# Substitutions in a minibinder against a bacterial putative methyltransferase

Target, a putative methyltransferase from bacteria: MKPLSAPIPTPSTTLTRGRDANEAVAPSSGPALLTPFDVRAYHEALAARGLARQGTSPRVYCHTGLVDRLPPPGTPGPELRERMRDSQEAMLAELARAMGPFPDGGEVLDMGSVLGGSALYWAQEHRARVTAMVTVPTHLEQVRRFVHEAGMGAHVQVRQCTGEPPRTRECYDAVIAVENTCALPRSEWLRGVHARLKPGGMLAIADCFWVRPNAVHPSENAWSRHLGSVNAFLADAREAGLELEAHDDVSARAVGFWTLSSELRVHEHLARAPTDAHSLRAALNAVRAESRREHLWLQQGLLDGGLEYALLVLRREG

Starting binder: GKERRRRFRKEALEIIKEQIEELVKEVKKILKKNGSINPEDFYYLRRFLDFILILVAYVIKKLEER

The predicted pose of the binder on its target:
């Protein structure tokens, strides 16, 4: 029996909780009126955070993790980093379970790994042959270095995402996209995925989706303004010839990740602050403001059902 | 030296006190609503506890450095 964190029961939805989270405004308008998503800037920010936390290891993860049991409050930074890595691997392990057995040496297109961490996970833990698509050109050399350091050069190819799909058709057993659905017109992307999968191949998704778009207004630089809904995504997928095979709602298990992230941010701000009262107060105020914009709304949305962190497995029909 | 360490200790305690006072204020707000705390409240309150405990650990570490 997989334990869930004891402190994550179904929230009481009738109460206004924390003014900051409940003051969050839904995106100002539908997706068609938003500023185009700046994927490079988004990946640059994810990479900077990932390198700061995990850059001494070739497997640098930049995605949300699953946390079944929170560490005690005040856990030291090095232990929190290890718990964060473990949580991020738990997410990938859960997605792998939803996908079912990998064919040994199966061809995988990995989208959204940013610094190649999940690509290395699929290659090392599931013996996949991985093509890792890297969005930020300056990250290419870094990812190739990490692949080399991990000893996986024969199993992982690193390619620049050029905006056009590869011309090869039907060459992948799986396309895996962790936290990558906010980046594009989904209909077009899904048709591209279908074309690249072998008949019977699968698309695996781990991502956050809106359930109630009016629940929260994230920071201007947050990817959350470009989230879609599961229903809209599945409708577009069906039109592209991809049928839903598995849908797991892991929202309750993702809540604790944002507690880990918040605790690490406190450590990070304090480590940089000069040792005087003014600087310490400024660091704590900065962490609190950041937590209100990013961590609190994510936890609130996942707890109250305004957001869903979903694992989706879709199959190419023919 | 000794005077710098004493001043840092006092100032750090004042900051910790401020954080504890904020936590108490937040608990009072929650209690005023309906006299109960629900699961969302515990995640919210934990954030204040995390801030306080990590700050205390940081201060202890800085006071032990020579």
């Amino acid at each position: 029996m997989k334990p869930l964190s004891a402190p994550i029961p179904t929230p009481s939805t009738t109460l206004t909780r924390g003014r900051d989270a409940n003051e969050a405004v839904a995106p100002s308008s539908g997706p068609a009126l938003l500023t185009p998503f700046d994927v490079r800037a988004y990946h640059e920010a994810l990479a900077a955070r990932g390198l700061a936390r995990q850059g001494t290891s070739p497997r640098v993860y930049c995605h949300t993790g699953l946390v079944d049991r929170l560490p005690p409050p005040g856990t030291p930074g090095p232990e929190l980093r290890e718990r964060m890595r473990d949580s991020q691997e738990a997410m990938l392990a859960e997605l792998a379970r939803a996908m079912g057995p990998f064919p040994d040496g199966g061809e995988v297109l990995d989208m959204g790994s940013v610094l190649g961490g999940s690509a290395l996970y699929w290659a090392q833990e599931h013996r996949a042959r991985v093509t890792a698509m890297v969005t930020v050109p300056t990250h290419l050399e870094q990812v190739r270095r990490f692949v080399h350091e991990a000893g996986m050069g024969a199993h992982v190819q690193v390619r620049q995402c050029t905006g056009e799909p590869p011309r090869t058709r039907e060459c992948y057993d799986a396309v895996i996209a962790v936290e990558n659905t906010c980046a594009l017109p989904r209909s077009e992307w899904l048709r591209g995925v279908h074309a690249r999968l072998k008949p019977g191949g699968m698309l695996a998704i781990a991502d956050c989706f809106w359930v109630r778009p009016n629940a929260v207004h994230p920071s201007e630089n947050a990817w959350s303004r470009h989230l879609g809904s599961v229903n809209a995504f599945l409708a577009d997928a069906r039109e592209a010839g991809l049928e839903l095979e598995a849908h797991d709602d892991v929202s309750a298990r993702a809540v604790g990740f944002w507690t880990l992230s918040s605790e690490l941010r406190v450590h990070e701000h304090l480590a940089r602050a000069p040792t005087d009262a003014h600087s310490l107060r400024a660091a704590l105020n900065a962490v609190r403001a950041e937590s209100r914009r990013e961590h609190l709304w994510l936890q609130q949305g996942l707890l109250d059902g305004g957001l869903e962190y979903a694992l989706l497995v879709l199959r190419r029909e023919g | 030296g000794k005077e710098r360490r004493r001043r840092f200790r006092k100032e750090a305690l004042e900051i910790i006190k401020e954080q504890i006072e904020e936590l108490v204020k937040e608990v009072k707000k929650i209690l005023k609503k309906n006299g109960s705390i629900n699961p969302e409240d515990f995640y919210y309150l934990r954030r204040f506890l995390d801030f306080i405990l990590i700050l205390v650990a940081y201060v202890i570490k800085k006071l032990e450095e020579r």

All structures and binding changes here are computed predictions, not laboratory measurements.

## Y43V/I54V

The binder's Tyr43 touches the target's Val255, Gln299 and Leu303, while Ile54 meets the target's Glu263, Val266 and His267. What happens when both become valine?

The mutant is predicted to bind more tightly and becomes the baseline. Only Val255 drops out of those contacts, and the binder's Leu55 and Lys62 now reach the target's Leu280 and Thr275, respectively. Smaller side chains may let the helix settle closer.

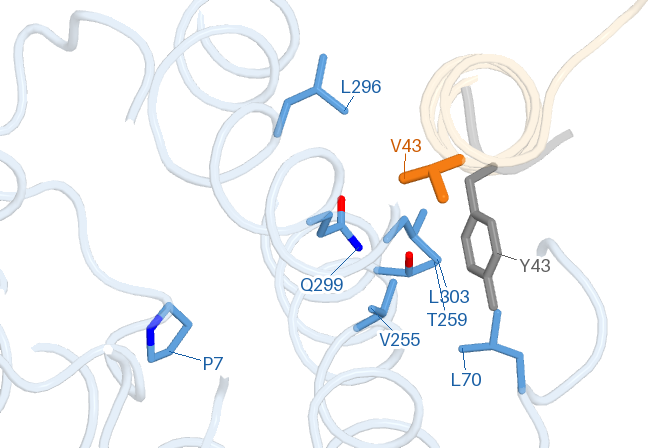
Y43V near the target's Val255, Gln299 and Leu303, with the old side chain gray, the new orange and target residues blue. Here and below, any dashes link polar atoms that lie close in one sampled model; the text goes by what most predictions agree on, which may be fewer bonds.

## Y44E/D50I

Tyr44 hydrogen-bonds to the target's Arg292 and touches Leu296. Asp50 sits against the target's Pro73 and like-charged Glu263. How do glutamate and isoleucine fare here?

They are predicted to weaken binding sharply, and the binder can no longer be placed reliably. Isoleucine should remove a repulsion, so the lost ring is a plausible cause, though the effects are entangled.

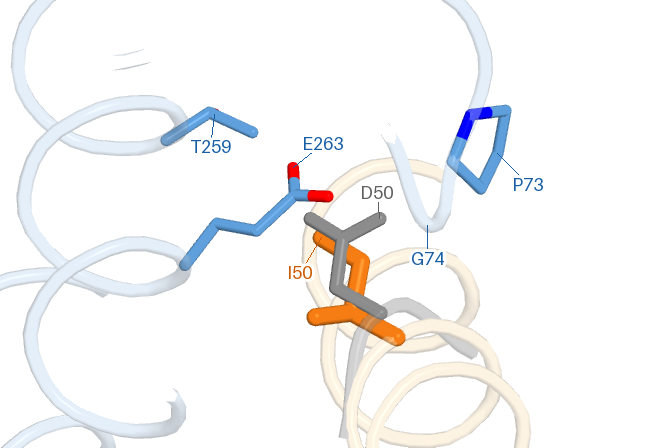
D50I beside the target's Pro73 and Glu263.

## L49V/L53Q

Both binder leucines rest against Pro73 in a target loop. Can valine and glutamine stand in?

The predicted effect is strongly negative, with no dependable bound structure. Shortening one side chain and making the other polar may loosen the cover over the proline.

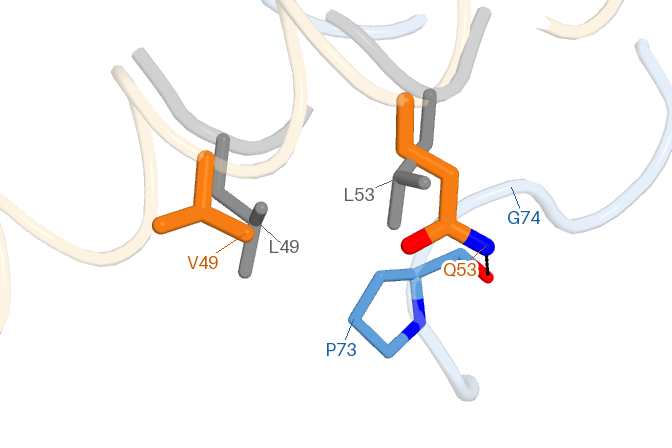
L53Q and L49V near the target's Pro73 and Gly74.

## R47L/V54T

Arg47 hydrogen-bonds to the target's Gln299 and Ser291 backbone, and touches Ser262 and Leu296. Val54 meets the target's Glu263, Val266 and His267. What do leucine and threonine change?

The mutant is predicted to bind more weakly. Leu47 retains only the target's Ser262, and Thr54 loses Glu263, although the binder's Phe48 gains the target's Arg288. Leucine probably offers too little contact to replace arginine's hydrogen bonds, but threonine may share responsibility.

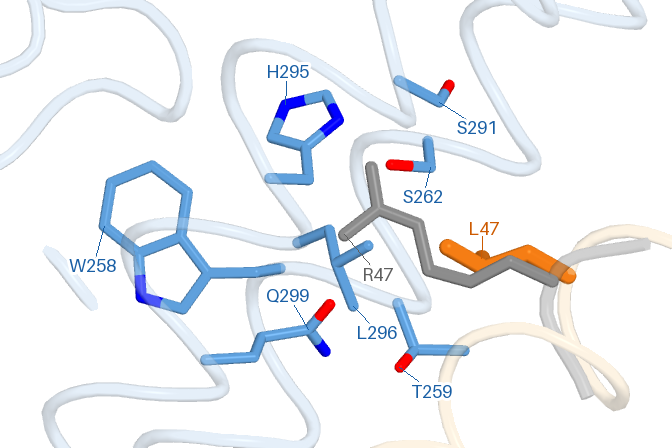
R47L among the target's Ser262, Ser291, Leu296 and Gln299.

## Y44E

Tyr44 lies against the target's Arg292 and Leu296, hydrogen-bonding to the arginine. What does glutamate do by itself?

It is strongly disfavored by the calculation, leaving the binder's position uncertain, and so suffices to explain the Y44E/D50I result. Although glutamate could pair with arginine, it probably cannot replace the ring's cover over the leucine.

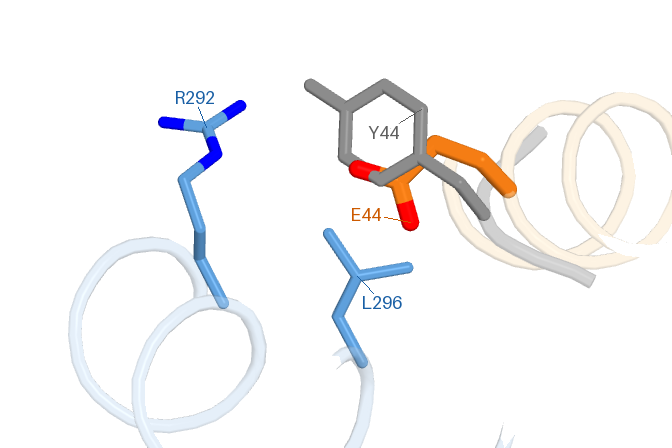
Y44E beside the target's Arg292 and Leu296.

## Q19D

Gln19, on the binder's first helix, hydrogen-bonds to the target's Arg288. How does a negative charge compare?

Aspartate is predicted to diminish binding greatly, and no reliable complex emerges. Being shorter, it may fall short of the arginine despite the complementary charge.

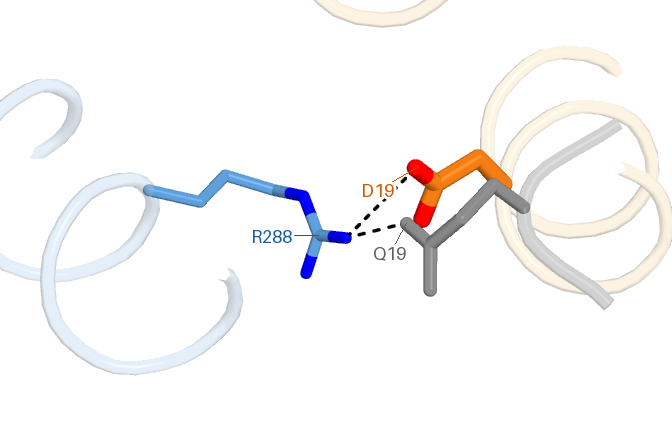
Q19D near the target's Arg288.

## Y58A

Tyr58, late in the binder's second helix, contacts the target's Leu270 and Leu280. What follows from trimming it to alanine?

The predicted effect is strongly negative, and the binding arrangement becomes uncertain. A methyl group presumably cannot span these leucines as the ring does.

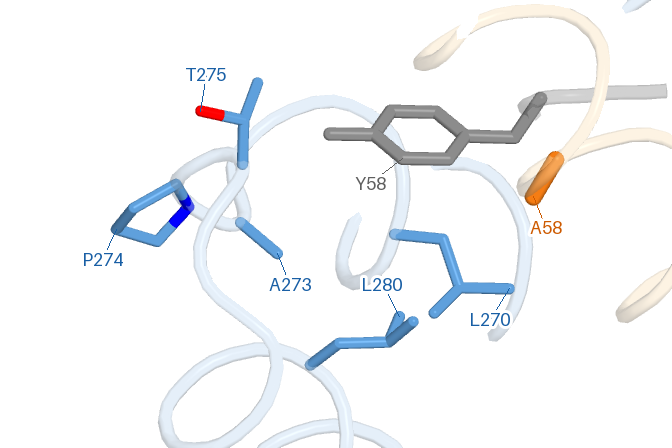
Y58A near the target's Leu270 and Leu280.

## F8Y/I15A

On the first helix, Phe8 touches the target's Thr275, and Ile15 the target's Leu280 and Arg281. What comes of adding a hydroxyl to one and shrinking the other?

The mutant is predicted to bind far more weakly, without a trustworthy docked structure. Alanine likely leaves a hydrophobic gap, though the hydroxyl could also interfere.

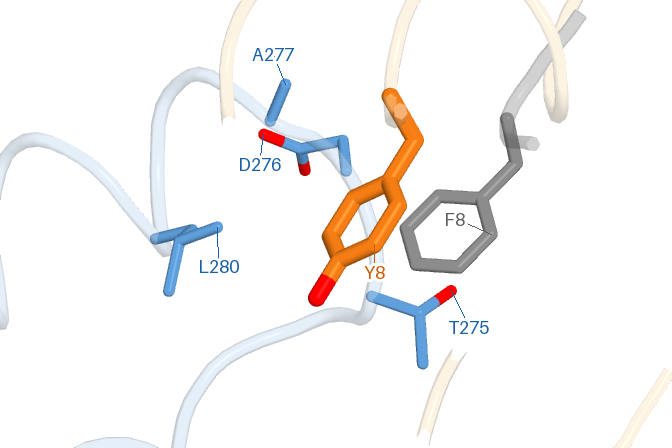
F8Y beside the target's Thr275, Asp276 and Leu280.

## R47Y/K62S

Arg47 hydrogen-bonds to the target's Ser291 backbone and Gln299, while Lys62 touches the target's Thr275. How do tyrosine and serine perform?

The pair is predicted to weaken binding substantially. Tyr47 keeps the bond to the target's Gln299 and touches Ser262, Ser291 and Leu296, but loses the backbone bond. Ser62 has no lasting target contact, and Asp50 leaves the target's Pro73. Either these losses or crowding by the ring could be responsible.

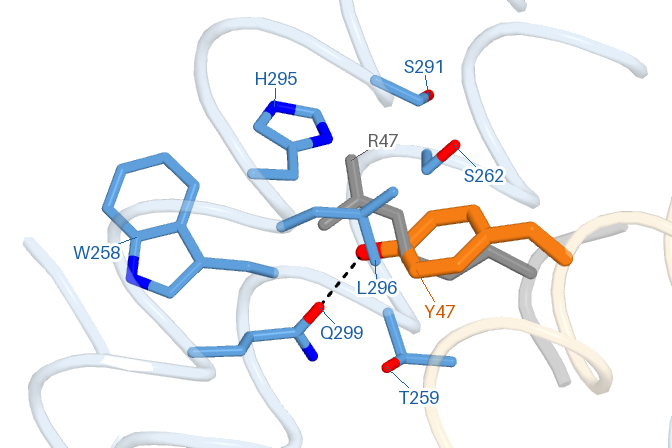
R47Y among the target's Ser262, Ser291, Leu296 and Gln299.

## F48Q

Phe48 makes no consistent target contact in the baseline, which is still Y43V/I54V. Does glutamine make a difference?

It is predicted to boost binding and is carried forward. Gln48 hydrogen-bonds to the target's Arg288, and the binder's Pro39 gains the target's Leu303. The amide likely helps by giving the arginine a polar partner.

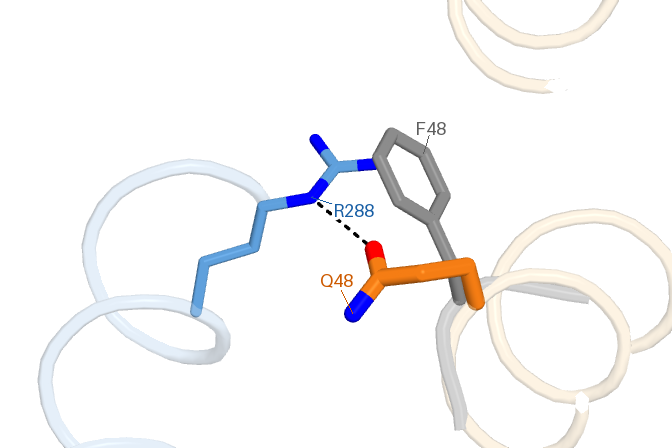
F48Q beside the target's Arg288.

## E40K/L53T

Glu40 touches the target's Gln300 and Leu303, close to like-charged Asp304. Leu53 lies against the target's Pro73 and Gly74. What is the effect of lysine and threonine?

The mutant is favored by the calculation and becomes the baseline. Lys40 keeps the old contacts and forms a salt bridge with the target's Asp304. Thr53 stays on the target's Pro73 and hydrogen-bonds to the Gly74 backbone, while Asp50 loses the proline. Both the charge reversal and the new bond could contribute.

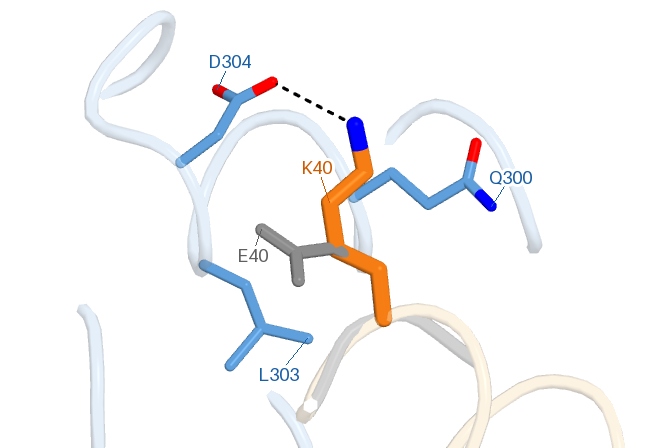
E40K near the target's Gln300, Leu303 and Asp304.

## R47F/V56T

Arg47 hydrogen-bonds to the target's Ser291 and Gln299 and touches His295 and Leu296, whereas Val56 has no regular target contact. How do phenylalanine and threonine compare?

They are predicted to diminish binding severely. Phe47 touches the target's Ser262, Val287, Arg288, Ser291 and Leu296 without hydrogen bonding, and Thr56 stays out of the interface. The binder's Val43 shifts from the target's Leu303 to Leu296, suggesting that the ring displaces the helix.

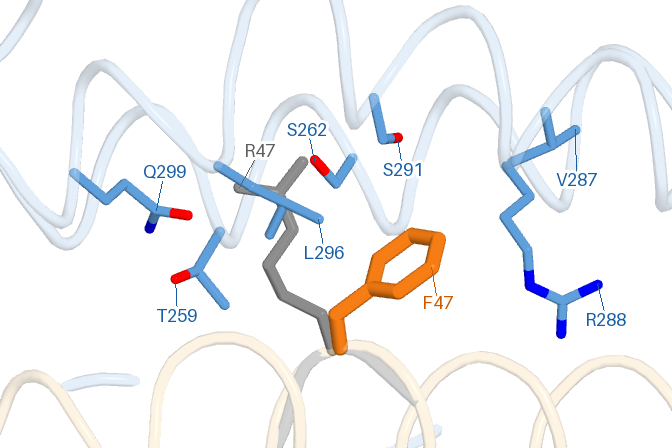
R47F among the target's Ser262, Val287, Arg288, Ser291 and Leu296.

## P39I/R47F

Pro39, near the start of the second helix, touches the target's Leu303, and Arg47 bonds to the target's Ser291 and Gln299. What if isoleucine accompanies the phenylalanine?

The predicted effect is strongly negative. Ile39 loses contact, and Phe47 meets the target's Ser262, Ser291 and Leu296. The binder's Lys40, Arg46 and Leu49 part from the target's Leu303, Leu70 and Pro73, respectively, so the helix may sit less snugly.

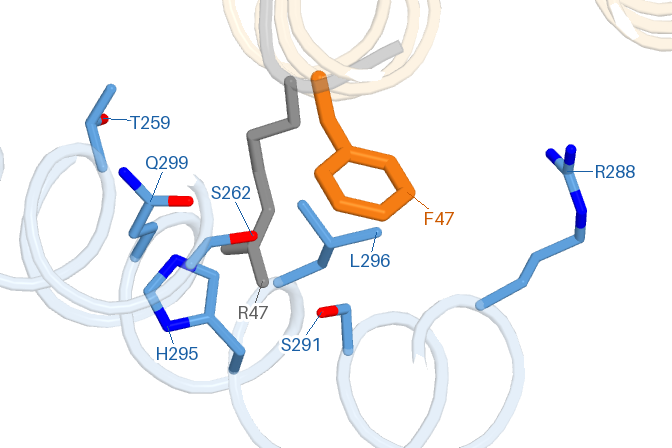
R47F near the target's Ser262, Ser291 and Leu296.

## F8S

Phe8 lies against the target's Thr275, Asp276 and Leu280. What does a small polar residue do here?

Serine is predicted to weaken binding greatly. It makes no persistent target contact, and new hydrogen bonds from the binder's Tyr58 to the target's Leu270 and Ala273 backbones do not compensate. The ring probably anchors this end of the interface.

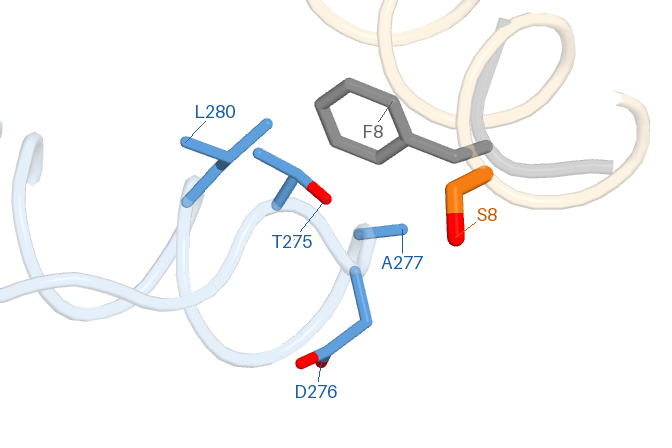
F8S beside the target's Thr275, Asp276 and Leu280.

## R47F/F51V

Arg47 bonds to the target's Ser291 and Gln299. One helical turn away, Phe51 covers the target's Val266, Val287 and Arg288. What happens when they become phenylalanine and valine?

The pair is predicted to strengthen binding and is kept. Phe47 touches the target's Ser262, Val266, Val287, Arg288 and Ser291, while Val51 retains only Arg288. The binder's Arg46 gains a salt bridge to the target's Glu263. Valine plausibly frees room that the earlier rings at 47 lacked beside Phe51, although F51V is never tested alone.

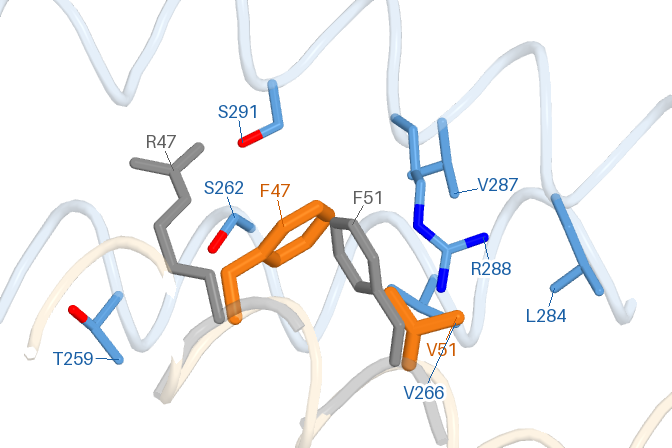
R47F and F51V among the target's Ser262, Val266, Val287, Arg288 and Ser291.

## The resulting design

The best design carries E40K/Y43V/R47F/F48Q/F51V/L53T/I54V. It is predicted to bind far more tightly than the starting binder, with a confidently modelled interface.

Final binder: GKERRRRFRKEALEIIKEQIEELVKEVKKILKKNGSINPKDFVYLRFQLDVITVLVAYVIKKLEER

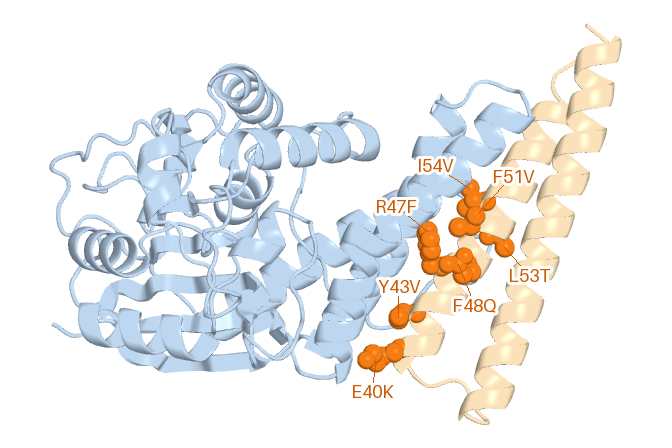
The whole final complex, with the target pale blue, the binder pale orange and side chains that differ from the start as orange spheres.

## What does this target want from a binder?

The predictions favor large hydrophobic side chains at binder positions 8, 15 and 58, around the target's Leu280, and tyrosine at 44 over the target's Leu296. Phenylalanine at 47 suits the target's Val266 and Val287 when position 51 is small. Valines at 43 and 54 are favored together.

Among polar contacts, they favor glutamines at 19 and 48 for the target's Arg288, and lysine at 40 for the target's Asp304, introduced together with Thr53, whose loop contacts do not persist in the final model. The binder's Arg46, never varied, pairs with the target's Glu263.

The calculations disfavor small residues at 8 or 58, acids at 19 or 44 despite the nearby arginines, and mutants with rings at both 47 and 51.